Researcher: The target is an OsmC-like protein, with this sequence: MMATQNPETKSKMSFHVETTRLDSHASASVCKSAEIRLDTDMAGNPNAFNPAELLLAALSACIIKGVERVTPILHFQLKGIQVIVDGIRQDVPPKMESIRYQIIVDTEETDDRLRLLHENIKKYGTVFNTIAPGTDLVGEIRRK

The starting design is a 64-residue minibinder: SELVEEAIRLVREIPLTGRERREFMEIIEELREHEDEAEPEGEAEFARQMLRNLIKILREKAAQ

Predicted starting complex, target first:
Amino acid sequence: MMATQNPETKSKMSFHVETTRLDSHASASVCKSAEIRLDTDMAGNPNAFNPAELLLAALSACIIKGVERVTPILHFQLKGIQVIVDGIRQDVPPKMESIRYQIIVDTEETDDRLRLLHENIKKYGTVFNTIAPGTDLVGEIRRK
Amino acid sequence: SELVEEAIRLVREIPLTGRERREFMEIIEELREHEDEAEPEGEAEFARQMLRNLIKILREKAAQ
């Protein structure tokens, strides 16, 4: 039940997440019935995603949701998908200098359909469009 | 819609193989169907955005 407690916002989607520090090594975020652990350790925690890694995961999920939305409309047969995302951080100012993604699809659909799929992912994705102004965001779609 | 008509015009005008032409016409029909059946209006606008992306791709093919 995504943000359905607020009947006054039915025309816009809204989201809510609560994050709590557990100790100097980790924090936890809760959202709906889900929970994730976060690496908020200044020395690093190998057992959780740090903020940059979580950003890349959010972009990956956004891409996959775009695929899930477009493929039924186009009757696009999708046998599998993997998204690989790499980011480079800069110090001044601190931000992601660049993010590069690769969308790898297992499909027999034509290259033109793949290109159409990719263009719709780029234009429609909320997270994609939110991140793009702040970094050098580039990527590709290809066959497995 | 006007987007569907423009896409069809481009498919007819640019040099495509018979197979390519049939495939693009199928995509146009899939998008037309989605636009016609869509509720609420946000879904119809999504179909229109997909048509705009298709038109962009067709125009780029024509510019070669």

How does it sit on the target?

Modeller: None of these binders has been made or tested, so all structures and outcomes are computed. The design uses its second and third helices. Its Ile27, Leu31, Phe46, Met50, Leu54 and Ile57 cover a largely hydrophobic surface that includes the target's Val70, Ile73, Leu74 and Leu116. Around them, salt bridges reach the target's Arg69, Asp112, Arg113, Arg115 and Glu119.

Researcher: The first round puts isoleucine in place of Leu31, in the binder's second helix. What happens?

Modeller: It brings a large predicted gain and becomes the current lead. Both side chains rest against the target's Leu74, while the binder's Glu23 picks up contact with the target's Arg113. Isoleucine branches closer to the backbone and may fit this spot better, though the contacts hardly explain so large an effect.

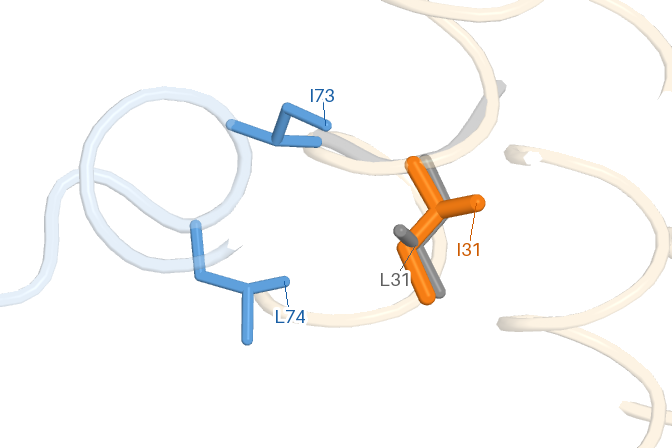
Isoleucine (orange) in place of Leu31 (gray), with the target's Ile73 and Leu74 in blue. These views use one predicted model apiece and draw its polar contacts as dashes; the text follows the consensus of the predictions, so the two can differ.

Researcher: What about glutamate in place of Gln49 and glutamine in place of Ala63, both in the third helix?

Modeller: Predicted affinity is essentially unchanged, so neither is kept. Gln49 only grazes the target's Asn120 and Tyr124, whereas glutamate forms a salt bridge with its Lys123. Position 63 makes no lasting contact either way. Perhaps the new charge pair only repays the cost of shedding water.

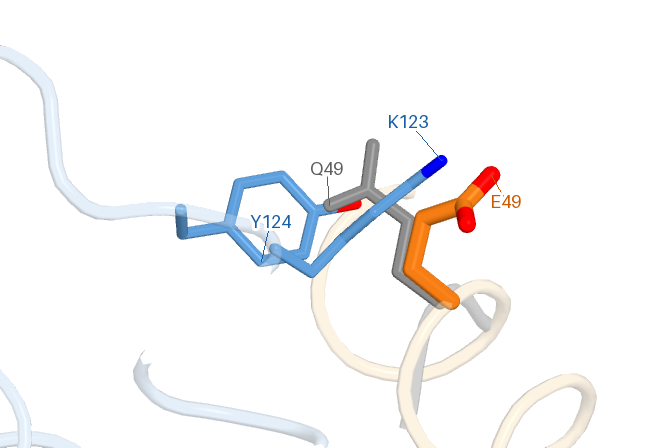
Glutamate in place of Gln49, with the target's Lys123 and Tyr124.

Researcher: And tyrosine in place of Phe24 with methionine in place of Glu30, in the second helix?

Modeller: That design is far less likely to bind, by the model. Tyrosine stays against the target's Asp112 and adds a hydrogen bond. Methionine touches the target's Leu74 and His75, but binder positions 30 and 23 both lose salt bridges to its Arg113. That may be the cost, although the two changes cannot be separated.

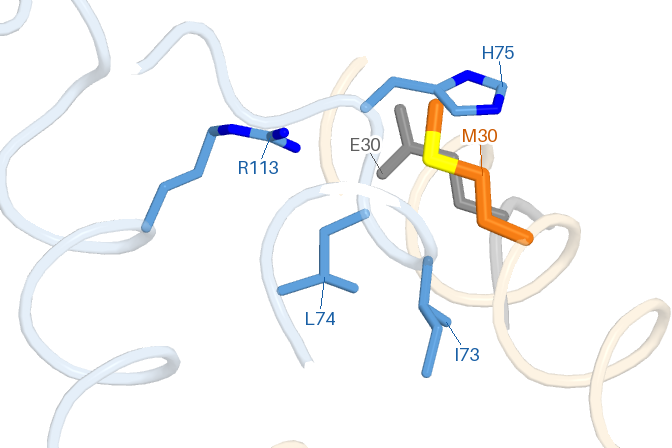
Methionine in place of Glu30, with the target's Ile73, Leu74, His75 and Arg113.

Researcher: How does glutamine in place of Glu30 fare, with aspartate in place of Pro40 in a loop?

Modeller: Predicted affinity increases, and both changes join Ile31 in the current lead. Glutamine trades the salt bridge to the target's Arg113 for hydrogen bonds to that arginine, His75 and the backbone of Leu74. An amide can both donate and accept such bonds, which may suit this site. The binder's Asp40 only brushes the target's Lys10, but could also contribute.

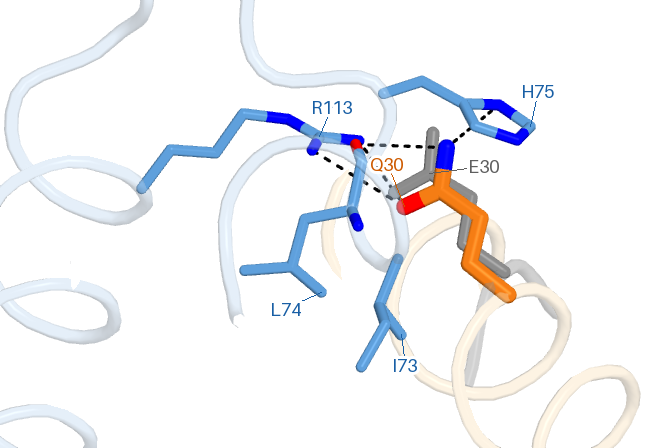
Glutamine in place of Glu30, with the target's Ile73, Leu74, His75 and Arg113.

Researcher: What follows from leucine in place of His34, in the second helix, and alanine in place of Met50, in the third?

Modeller: A large predicted loss. In the current lead, His34 leans on the target's Ile73, and Met50 spans its Ile73, Leu74 and Asn120. The variant cannot be placed reliably, so its contacts are unknown. Alanine plausibly leaves a hollow in the middle of the interface.

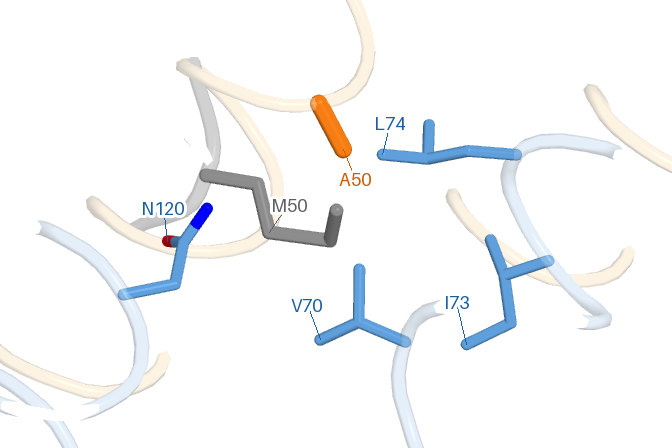
Alanine in place of Met50, with the target's Val70, Ile73, Leu74 and Asn120.

Researcher: Suppose the binder has asparagine in place of Gln30 and, in the third helix, tyrosine in place of Phe46?

Modeller: Predicted affinity decreases. Tyrosine keeps the same target neighbours, Arg69, Val70, Ile73 and Tyr124. Asparagine still touches the target's His75 but loses glutamine's hydrogen bonds, perhaps because it is one carbon shorter. The binder's Glu23 also parts from the target's Thr110. Either change could be responsible.

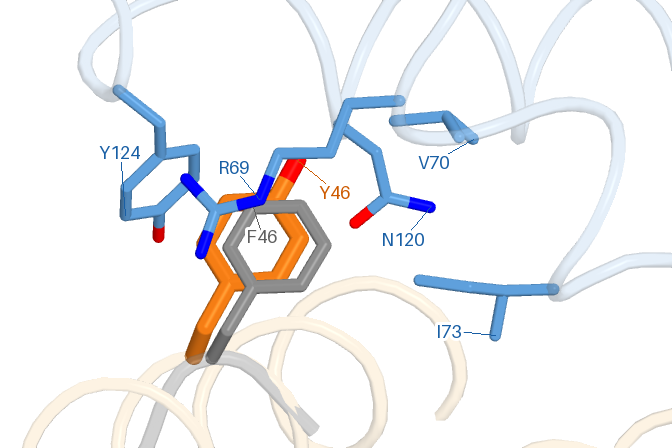
Tyrosine in place of Phe46, with the target's Arg69, Val70, Ile73 and Tyr124.

Researcher: What does arginine in place of Glu20 do, in the second helix?

Modeller: It is predicted to be severely damaging. Glu20 sits near the target's like-charged Asp112, and arginine turns that apparent repulsion into a salt bridge. However, the binder's Glu23 loses contact with the target's Thr110, and the binder's Gln30 loses its bond to the target's Leu74 backbone. The new pairing may shift the helix at the expense of other contacts.

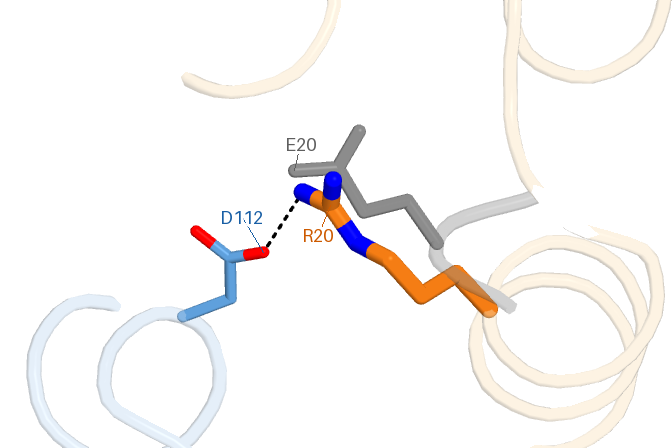
Arginine in place of Glu20, with the target's Asp112.

Researcher: In the third helix, how about proline in place of Leu54 and histidine in place of Ile57?

Modeller: Binding becomes much less likely, by the model, and no dependable bound arrangement emerges. Both original residues cover the target's Leu116, with Ile57 also reaching its Arg115 and Glu119. Proline lacks the backbone hydrogen that a helix needs and may distort it, while histidine is a more polar partner for leucine.

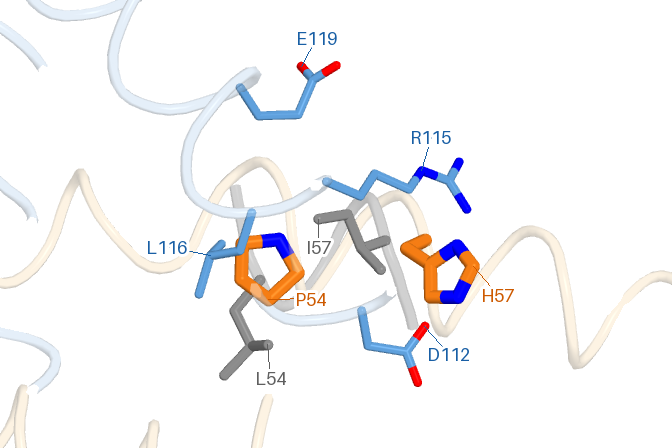
Proline in place of Leu54 and histidine in place of Ile57, laid onto the earlier design's pose, with the target's Asp112, Arg115, Leu116 and Glu119.

Researcher: On the same helix, what of tyrosine in place of Glu43 and serine in place of Met50?

Modeller: Predicted affinity falls steeply. The changes remove the charge that pairs with the target's Arg69 and the long side chain lying over its Ile73 and Leu74. Where this variant would sit is uncertain. Both rounds that shorten Met50 end this way, suggesting that its bulk matters, though neither isolates it.

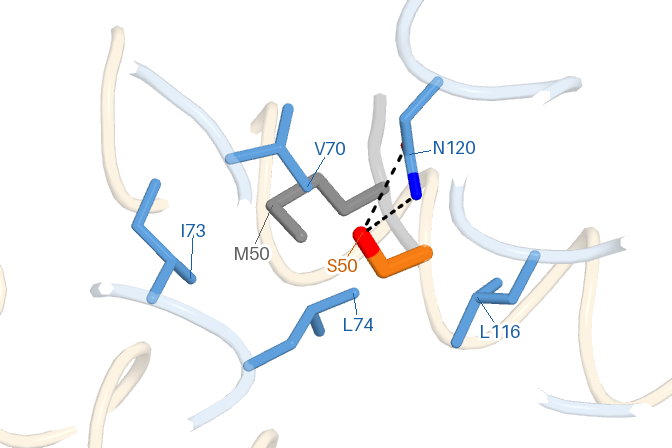
Serine in place of Met50, with the target's Val70, Ile73, Leu74, Leu116 and Asn120.

Researcher: And arginine in place of Phe24, together with alanine in place of His34?

Modeller: The pair gives a large predicted loss. Arginine forms a salt bridge with the target's Asp112, where the ring formerly rested, and alanine still touches its Ile73. But the binder's Ile27 comes away from the target's Leu116, so the added charge pair may be a poor exchange for hydrophobic packing.

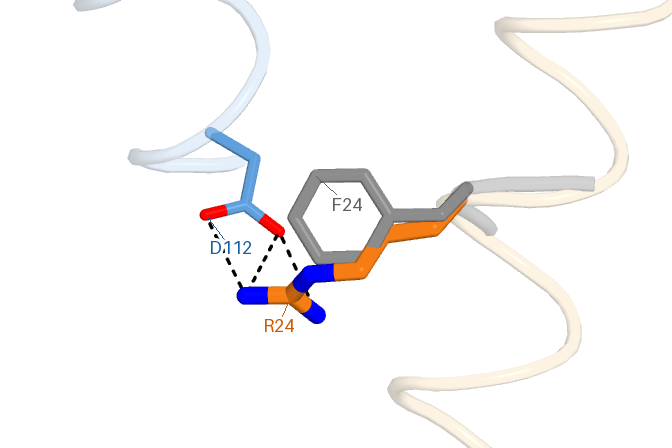
Arginine in place of Phe24, with the target's Asp112.

Researcher: What about threonine in place of Ile8, in the first helix, and aspartate in place of Glu37, in the second?

Modeller: They are predicted to be tolerated, without benefit, and the current lead stands. Neither position steadily engages the target before or after, which probably explains the even result.

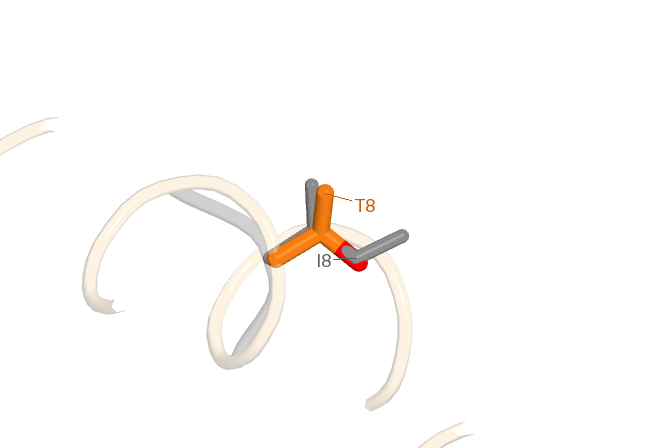
Threonine in place of Ile8, with no target residue near enough to draw.

Researcher: How does phenylalanine in place of Glu20 turn out?

Modeller: Predicted affinity decreases sharply. The like charge beside the target's Asp112 is gone, but the ring finds no stable partner. The binder's Gln30 again loses its bond to the target's Leu74 backbone, and the binder's Ile57 leaves the target's Glu119. As with arginine, the effects seem to spread along the interface.

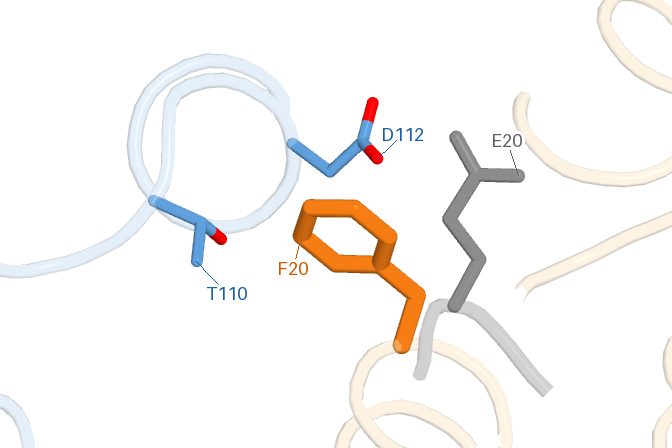
Phenylalanine in place of Glu20, with the target's Thr110 and Asp112.

Researcher: And isoleucine in place of Glu60, toward the end of the third helix?

Modeller: That is a predicted loss. Glutamate forms a salt bridge with the target's Arg115, whereas isoleucine makes no consistent contact. The binder's Lys56 also ends up near the target's like-charged Lys123. An acidic side chain appears useful at this edge.

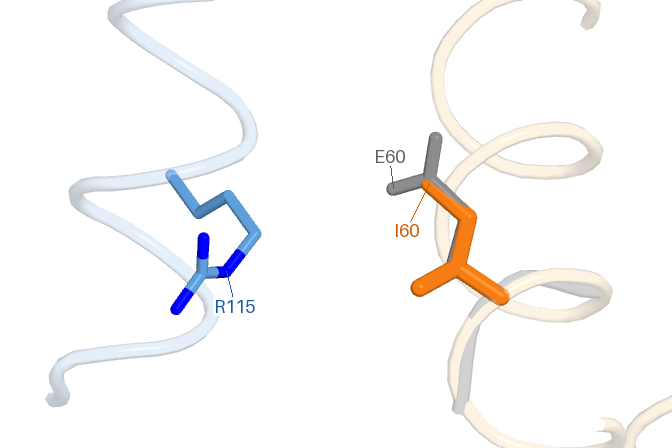
Isoleucine in place of Glu60, with the target's Arg115.

Researcher: What happens with histidine in place of Glu20 and leucine in place of Ile31?

Modeller: By the model, this design is much less likely to bind. Histidine holds no target contact, and leucine still meets the target's Leu74. The binder's Gln30 and Ile57 lose packing against the target's His75 and Glu119, respectively. Both changes may hurt, since one undoes an earlier gain and the other disturbs a sensitive position.

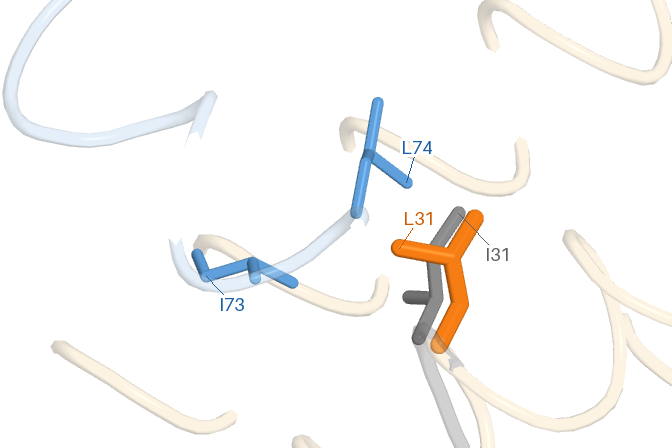
Leucine in place of Ile31, with the target's Ile73 and Leu74.

Researcher: How about aspartate in place of Glu23 and histidine in place of Gln30, both in the second helix?

Modeller: Together they are predicted to be advantageous, and this becomes the current lead. Aspartate keeps the salt bridge to the target's Arg113, gives up its Thr110 and no longer lies close to its negative Asp112. Histidine makes a narrower set of contacts than glutamine, stacking up against the target's His75 side of the site and hydrogen bonding to that residue. Reduced repulsion or a better-fitting ring could account for the gain.

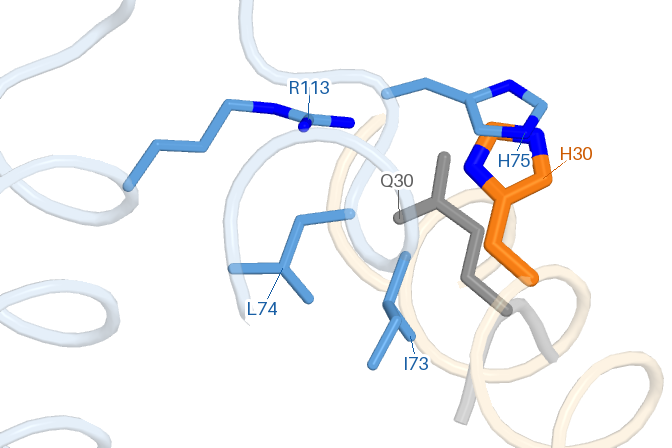
Histidine in place of Gln30, with the target's Ile73, Leu74, His75 and Arg113.

Researcher: And leucine in place of His30 with isoleucine in place of Phe46?

Modeller: The predicted loss is large. Leucine touches the target's Leu74 and His75, but its side chain cannot hydrogen bond. Isoleucine keeps the target's Tyr124, adding a backbone hydrogen bond, yet loses its Arg69, Val70 and Ile73. The binder's Ile27 also slips off the target's Leu116. Lost polarity and lost aromatic coverage may both matter.

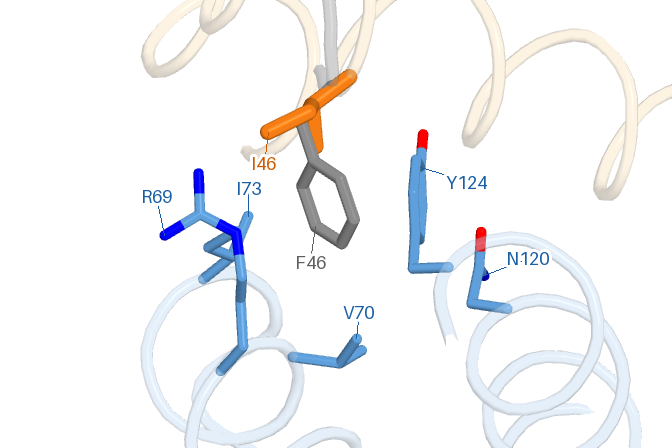
Isoleucine in place of Phe46, with the target's Arg69, Val70, Ile73 and Tyr124.

Researcher: Which design comes out best overall?

Modeller: The one carrying Asp23, His30, Ile31 and Asp40. Its interface is confidently modelled, and it is predicted to be far more likely to bind than the starting design: SELVEEAIRLVREIPLTGRERRDFMEIIEHIREHEDEAEDEGEAEFARQMLRNLIKILREKAAQ

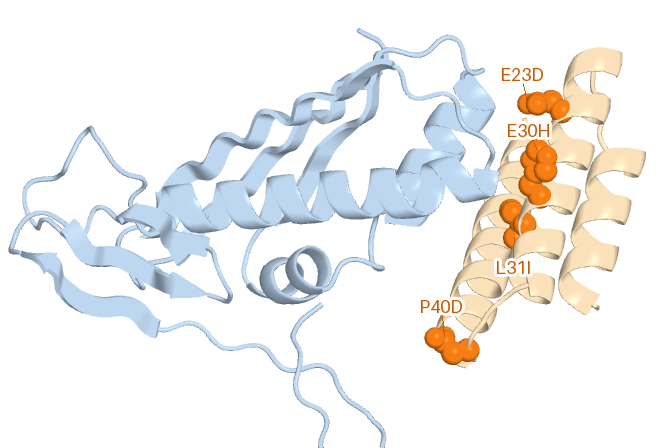
The whole final complex, with the target pale blue, the binder pale orange and side chains that differ from the start as orange spheres.

Researcher: So what does this target want from a binder?

Modeller: The predictions favor a hydrophobic centre on two intact helices. That means isoleucine at binder position 31 against the target's Leu74, a broad ring at 46, a long nonpolar side chain at 50, and aliphatic residues at 27, 54 and 57 over the target's Leu116. Of these, only Ile31 is supported by a change made alone.

At the rim, they favor histidine or glutamine at 30, hydrogen bonding to the target's His75, and an acid at 23 for its Arg113. The binder's Glu20 is worth keeping despite its like-charged neighbour, as is Glu60, although its salt bridge is absent from the final model. They argue against shrinking the central side chains, putting proline in a contact helix, making positions 30 or 60 nonpolar, or adding arginine at 20 or 24 just to pair with the target's Asp112.